Designing a Minibinder for a TIGR02444 Family Protein

The target is a TIGR02444 family protein from Alphaproteobacteria.

Target sequence: MNDNDKPEPVSKSPFWRFSIKFYGVAGVAPACIELQDQAGVDVNVLFFLLWNATERRALNADDVTKVENAIRPWREMTVVPLRSMRRALKSPPSVMTPEAAEGFRTRIKSAELEAERLQQEALYGVATSGTLGHPSPSPDQAAQDSFNSYQGVIGPFPPGPLQTILSAFASFKA

Starting binder sequence: MDLDDFSDEDLQKYLFLLIAWYDDGDENKPIDLSKLNEKDKKGVLFLFKRNFPDKYDEFFKNQ

Structure prediction before any mutation:
């Protein structure tokens, strides 16, 4: 039996559980939003780097590029357009009642959330299907090195939210 | 109350609602809780207070 035959409640994967618990840490969600808005960070990729770091695994720029190349088509096909539609539906045309537009917007939010979940499952599959990254002396060093690699691929991050994430990770994994 | 009091599925939903509220850009308007049941309302408020304590105090303290 191969992995493609398994049921899809992927919210139970170790990576998904890590992501949910970490995102709930005070200060993390606002910092992630700032990184997304200001630097184009994909929060799921960011958390993937941190999850690997819990196992003392650092990803170099080639590793991050492979991860980005693998997941970018899904993000561009689903997450990005759904988010854009969710935002646009805040201001529906006057022919639509506010109640009808908001009802539909709720459905779009649900689809966006599912697209994010599937992105997480795909990232977990990348981690389990091959060899990514290299050993690091500590989880914190791995996180720092992987974030440096990510900045090398997509550009520099604002230092405030970057430090917030690294500090939260240091306390979280302890 | 802590993160372990909620199922992963519930936390995912609540975090997404919080993130969507922030992304909507109406930072001076509270997150709309009027369509949530009491359990979901508690979960969203728990995460709101943890992540935006100043805004939580502004919007929900002394309701």

Every structure and binding outcome here is a computed prediction, and nothing has been measured.

1. Binder D23 forms salt bridges with target R86 and R87 but lies near the like charge of target D37. True or false: D to Q at position 23, in the first helix, improves predicted binding? False, the two tie, and the starting design remains the incumbent. Glutamine hydrogen-bonds to target R86 and rests against I33. Relief from repulsion may offset the lost salt bridges.

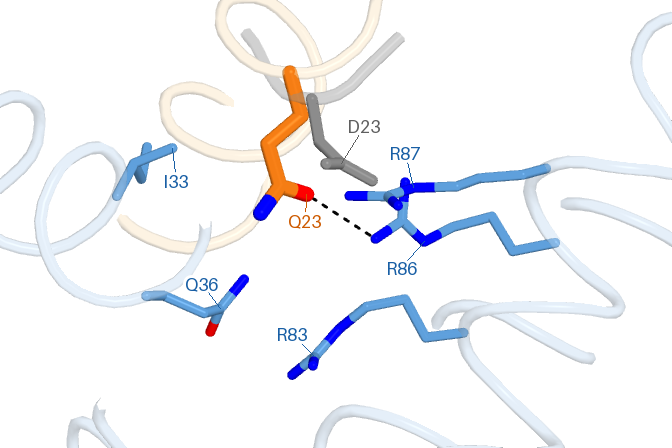
D to Q at position 23, with the old side chain gray, the new one orange, and target residues including I33, R86 and R87 blue. The close-ups each come from a single predicted structure, whose polar contacts are dashed; the text counts only contacts that most of the models share.

2. In the binder's loops, F6 grazes target K21 and K35 has no lasting contact, while R50, in its second helix, hydrogen-bonds to the backbone of target G24. Might F to L at position 6, K to Y at position 35 and R to W at position 50 weaken binding? Yes, poorer binding is expected, so the incumbent stays. Neither new loop residue engages the target, and tryptophan lies against target A26. The lost hydrogen bond is one possible cause.

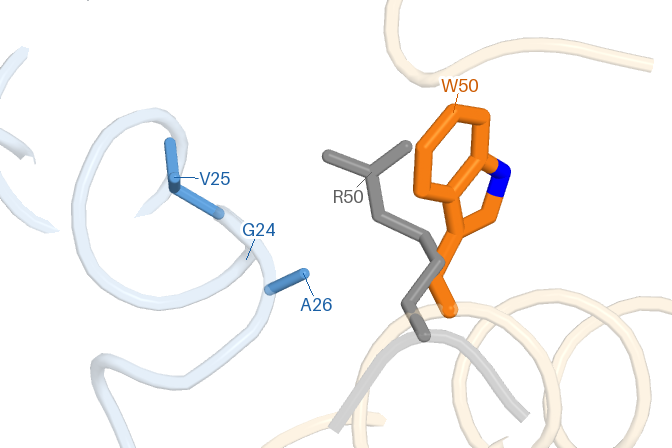
R to W at position 50, beside target G24, V25 and A26.

3. Binder L11, in the first helix, rests against target I20. Is predicted binding better after L to I at position 11, or not? It is about the same, and leucine stays. Isoleucine also meets target I20, suggesting that either hydrophobic shape serves here.

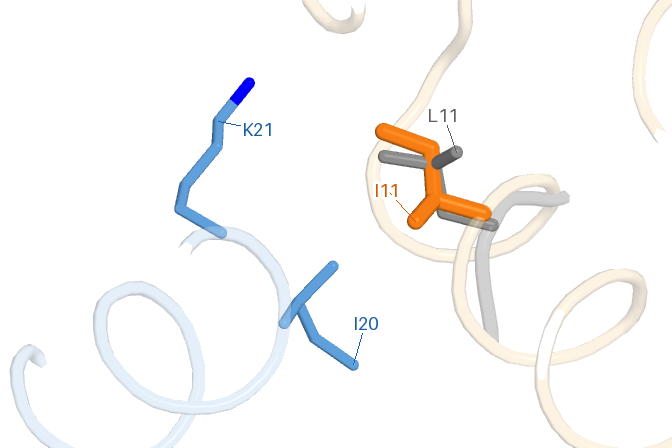
L to I at position 11, beside target I20 and K21.

4. Binder N51, in the second helix, touches target P30. True or false: N to Q at position 51 would outperform the incumbent? True, it is predicted to bind better and becomes the incumbent. Glutamine hydrogen-bonds to the target backbone at Y23, G24, V25, G27, V28 and A29, and nestles against A26, A29 and P30. Its extra methylene probably lets the amide reach backbone groups left available where the target turns between helices.

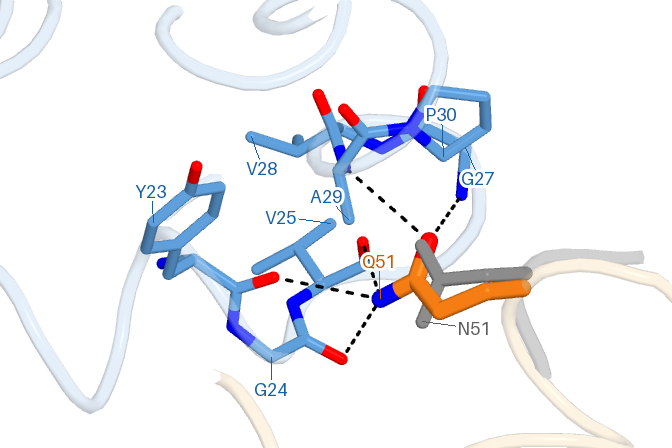
N to Q at position 51, with target Y23, G24, V25 and G27 through P30.

5. Binder F16, in the first helix, lies across target K109, E112 and L113. Might F to I at position 16 give poorer binding? Yes, far poorer binding is expected, and phenylalanine stays. Isoleucine reaches only target L113. The broad ring likely covers the nonpolar stems of the lysine and glutamate, which a shorter, branched side chain cannot span.

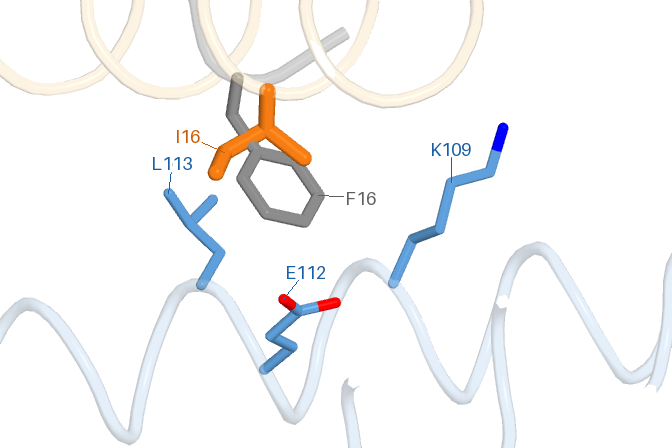
F to I at position 16, facing target K109, E112 and L113.

6. Binder loop residues L3 and F52 touch target G24 and P30 respectively, and binder L11 now meets target I20 and K21. Is predicted binding better after L to F at position 3, L to E at position 11 and F to Y at position 52? No, it is far worse, and the incumbent holds. Phenylalanine finds no stable contact, glutamate keeps both neighbors and adds a salt bridge to target K21, and tyrosine stays on target P30. Binder Q12 gains a hydrogen bond to target W16, but binder Q51 loses its hold on target V28 and A29. That disturbance may contribute, as may placing a charge beside hydrophobic target I20.

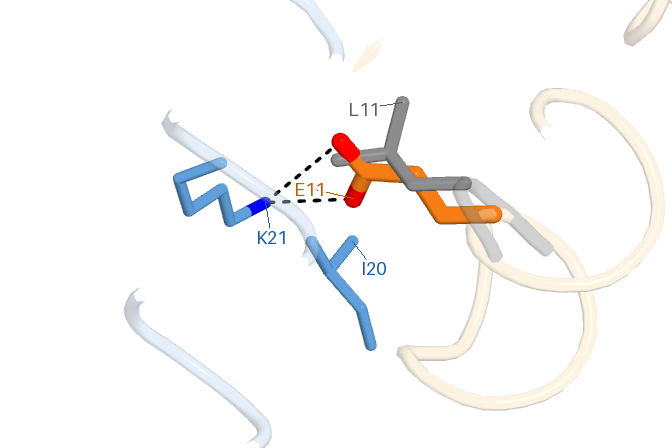
L to E at position 11, beside target I20 and K21.

7. Binder D24, in the first helix, forms salt bridges with target R86 and R105 and contacts K90, partly through a backbone hydrogen bond. Binder L3 still touches target G24, and binder L11 target I20 and K21. True or false: L to Q at position 3, L to T at position 11 and D to Y at position 24 would beat the incumbent? False, predicted binding is far worse, and none is kept. The variant cannot be placed reliably on the target, so there are no new contacts to interpret. Removing an acid and hydrophobic side chains together may cost too much.

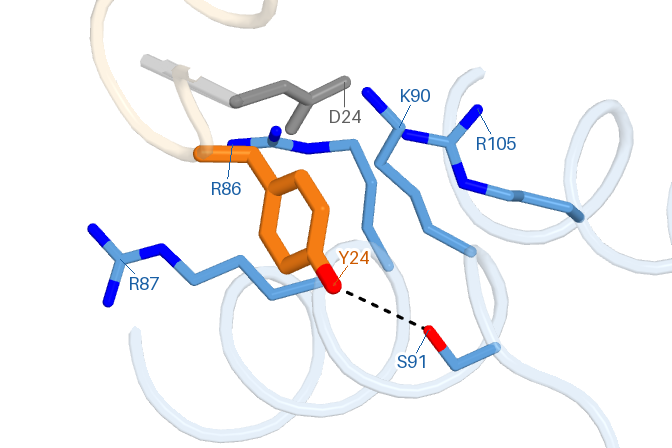
D to Y at position 24, with target R86, K90 and R105.

8. In the binder's first helix, D8 touches target W16 and I20 and forms a salt bridge with R17, while binder I19 meets target Y23 and I33. Might D to Y at position 8 with I to V at position 19 bind more poorly? No, better binding is predicted, and both pass into the incumbent. Tyrosine spreads over target W16, R17, I20 and K21, and valine keeps isoleucine's partners. Binder L3 gains target K21, while binder L15 loses target I20. The ring's wider coverage plausibly outweighs the salt bridge, though neither replacement is tested alone.

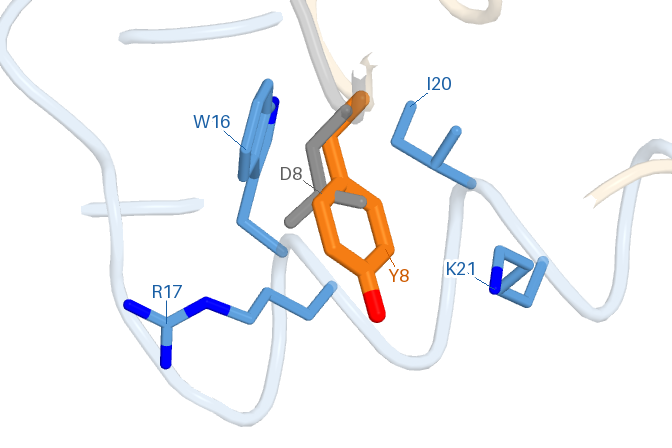
D to Y at position 8, with target W16, R17, I20 and K21.

9. Binder loop residue D4 forms a salt bridge with target K21, binder L11 touches target I20 and K21, and binder A20, in the first helix, meets target R86. Is binding better after D to Y at position 4, L to E at position 11 and A to L at position 20? No, it is predicted to be far worse, and the incumbent stands. Tyrosine makes no lasting contact, glutamate takes over the salt bridge while still touching target I20, and leucine reaches target R86 and K109. Binder L3 lets go of target K21 and G24, so a loosened N-terminal loop may be part of the cost.

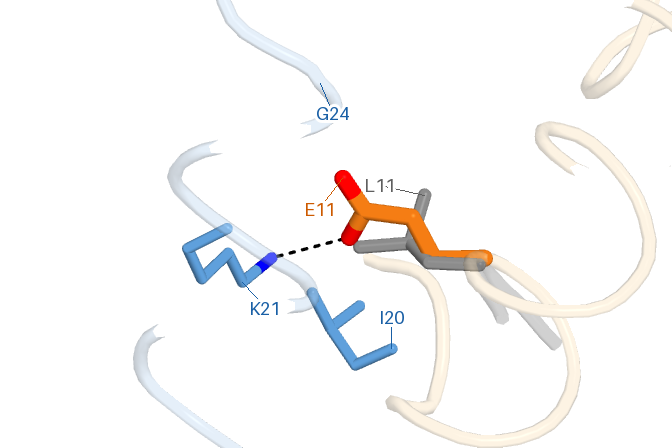
L to E at position 11, with target I20, K21 and G24.

10. Along the first helix, binder L15 touches target Y23 and G24, and binder V19 touches target Y23 and I33. True or false: L to Y at position 15 with V to M at position 19 improves predicted binding? False, the variant underperforms and is dropped. Tyrosine adds contact with target I20 and a hydrogen bond to the G24 backbone, while methionine keeps valine's partners. Binder Q12 bonds to target W16 and binder D23 leans on target R87, but binder L3 and L11 both lose target K21. Perhaps the larger side chains shift how the helix sits.

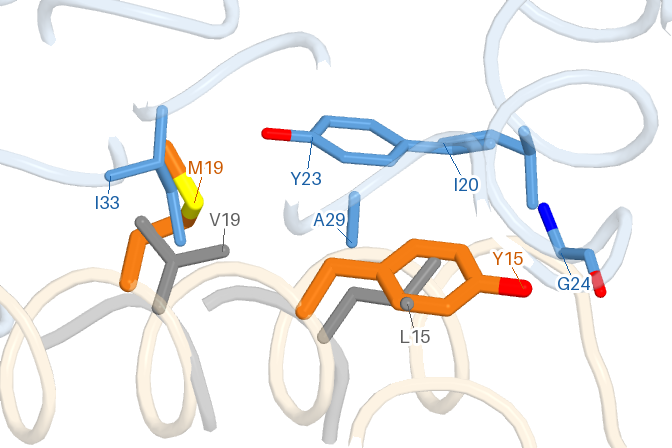
L to Y at position 15 and V to M at position 19, with target I20, Y23, G24 and I33.

11. Binder F16 covers target K109, E112 and L113, binder A20 meets target R86, and binder L47, in the second helix, grazes target G24. Might F to K at position 16, A to V at position 20 and L to F at position 47 weaken binding? Yes, poorer binding is expected, and the incumbent stays. Lysine forms salt bridges with target E112 and E116 and still touches L113, valine adds target K109, and the new phenylalanine settles on target G24. Binder L3 gains target V25, while binder E9 loses target W16. The earlier isoleucine variant makes the missing ring at position 16 a likely contributor.

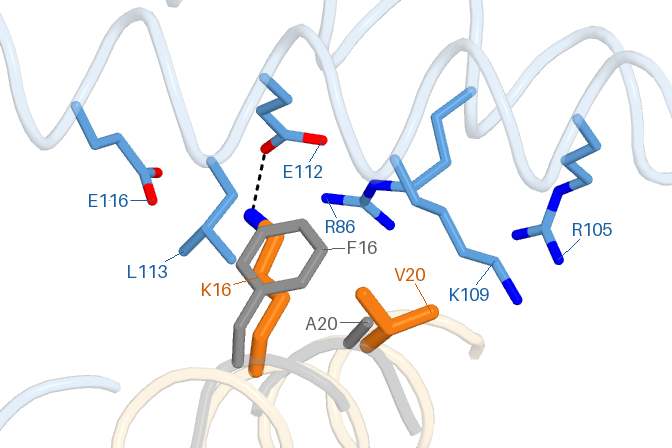
F to K at position 16 and A to V at position 20, with target R86, K109, E112, L113 and E116.

12. Binder E9, in the first helix, pairs with the charge of target K12 and touches W16. Binder A20 and F52 meet target R86 and P30 respectively. Is predicted binding better after E to Q at position 9, A to Y at position 20 and F to V at position 52? No, it is worse, and none carries forward. Glutamine and valine only brush the old partners. Tyrosine keeps target R86 and reaches K109, hydrogen-bonding to its backbone. Binder Y22 gains target P30, but binder F16 loses target K109 and E112, suggesting that the new tyrosine competes with it for space.

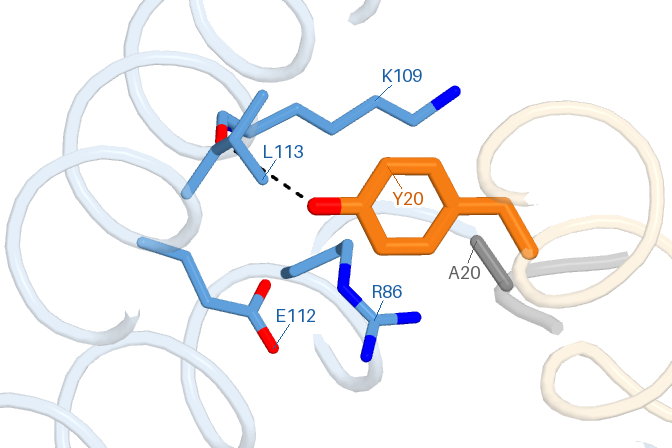
A to Y at position 20, with target R86, K109, E112 and L113.

13. On the binder's first helix, K13 grazes target L113 and Y22 touches target I33, while binder D23 pairs with target R86 and R87 near D37. True or false: K to R at position 13, Y to K at position 22 and D to Q at position 23 would outperform the incumbent? True, predicted binding improves, and this variant takes over. Arginine remains marginal, lysine keeps target I33, and glutamine hydrogen-bonds to target R86, with a backbone hydrogen bond to R87. Less repulsion from target D37 may help, but glutamine alone only tied earlier, so the contacts do not fully explain the gain.

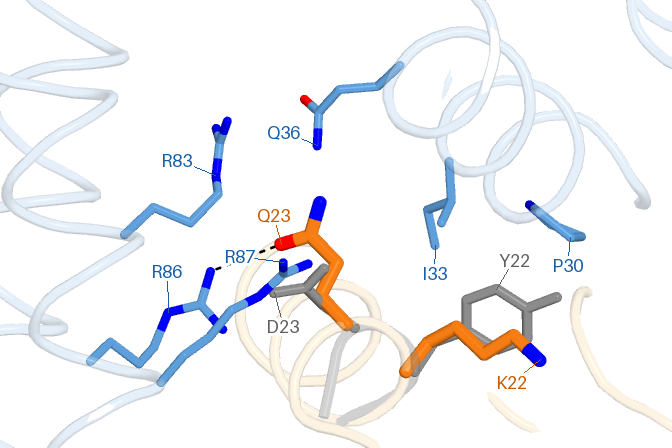
D to Q at position 23 and Y to K at position 22, with target I33, R86 and R87.

14. Binder L11 touches target I20 and K21. Binder L47 skims target G24, whose backbone accepts a hydrogen bond from binder R50. Might L to M at position 11, L to Y at position 47 and R to W at position 50 bind more poorly? Yes, far poorer binding is expected, and the incumbent remains. Methionine keeps only target I20, tyrosine rests on target G24, and tryptophan trades the hydrogen bond for contact with target A26. Binder Q12 bonds to target W16, but binder L3 loses target K21 and G24, and binder Q51 its bond to target V28. Added bulk may disrupt the fit around the target's turn.

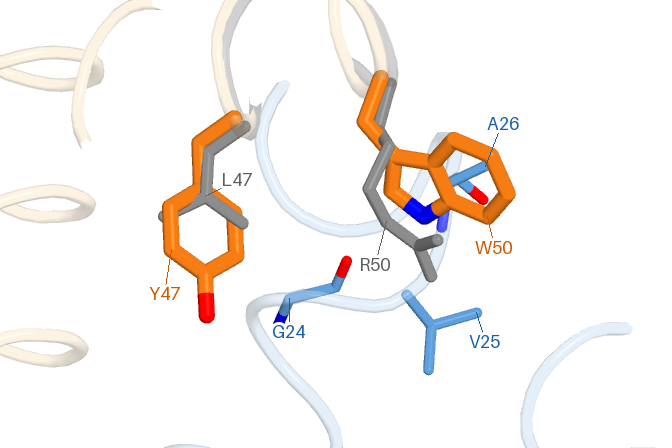
R to W at position 50 and L to Y at position 47, beside target G24, V25 and A26.

15. Binder Y8 covers target W16, R17, I20 and K21, while binder K22 and F52 touch target I33 and P30 respectively. Is binding better after Y to T at position 8, K to L at position 22 and F to Y at position 52? No, the prediction is far worse, and the variant is set aside. Threonine retains only target W16 and I20, while the other replacements keep their partners. Reduced coverage at position 8 is a plausible cause, though the others may share in the loss.

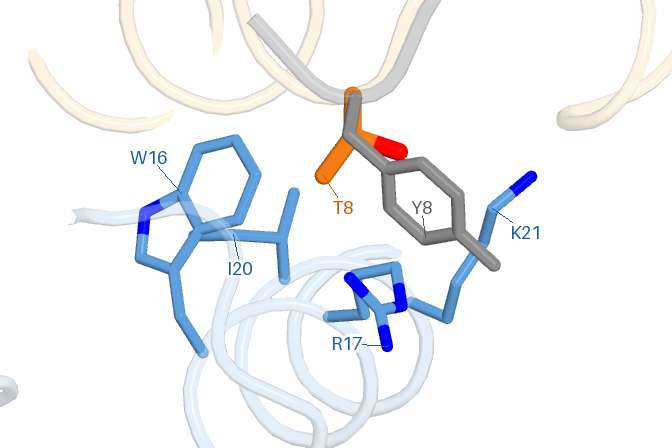
Y to T at position 8, with target W16, R17, I20 and K21.

16. Binder N37 sits in a loop with no lasting target contact. True or false: N to S at position 37 improves predicted binding? False, the two are about level, and asparagine stays. Serine is also away from the interface, which probably explains the tie.

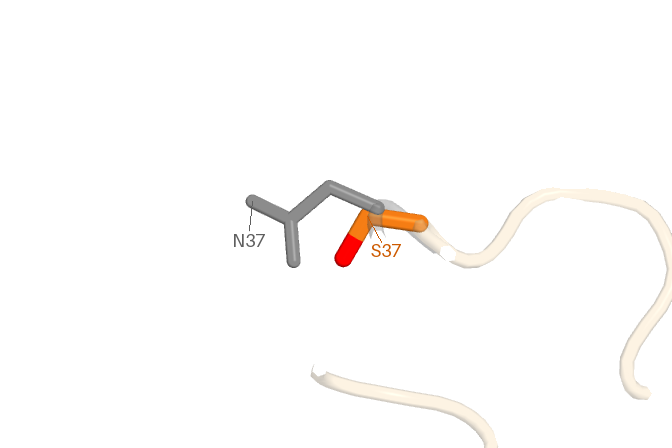
N to S at position 37, with no target residue near enough to draw.

The best design overall is variant 13, which is predicted to bind far better than the start and has a confidently modelled interface. It differs from the starting binder in carrying Y8, R13, V19, K22, Q23 and Q51.

Final binder sequence: MDLDDFSYEDLQRYLFLLVAWKQDGDENKPIDLSKLNEKDKKGVLFLFKRQFPDKYDEFFKNQ

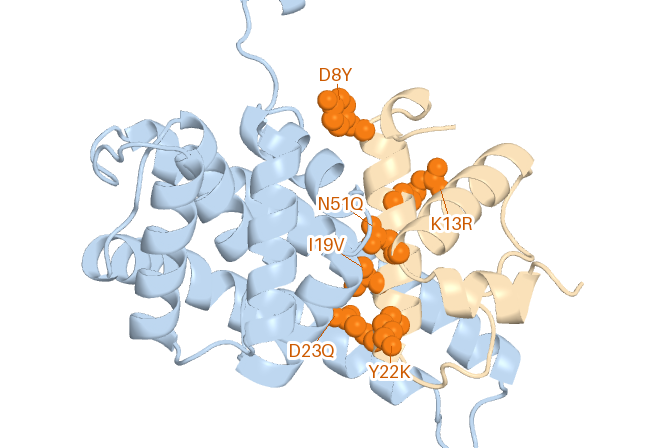
The final complex, with the target pale blue, the binder pale orange and side chains that differ from the start as orange spheres.

So what does this target want? The predictions most clearly favor glutamine at binder position 51, to bond with the target backbone between Y23 and A29, and phenylalanine at position 16, to span target K109, E112 and L113. Single replacements support both. Combined replacements suggest an aromatic ring at position 8 over target W16, R17, I20 and K21, and modest aliphatic side chains at positions 11, 15 and 19 along target I20, Y23 and I33. The favored design also sets binder Q23 and D24, one polar and one acidic, against the basic patch around target R86. It keeps binder L3 and D4 on target K21, binder R50 on target G24, and binder F52 on target P30.

The predictions disfavor losing the ring at position 16. Less certainly, because other replacements accompany them, they disfavor glutamate at binder position 11, side chains larger than alanine at 20, tryptophan at 50, and tyrosine or valine at 52. Across these variants, preserving the existing fit tends to fare better than adding a salt bridge or hydrogen bond at its expense.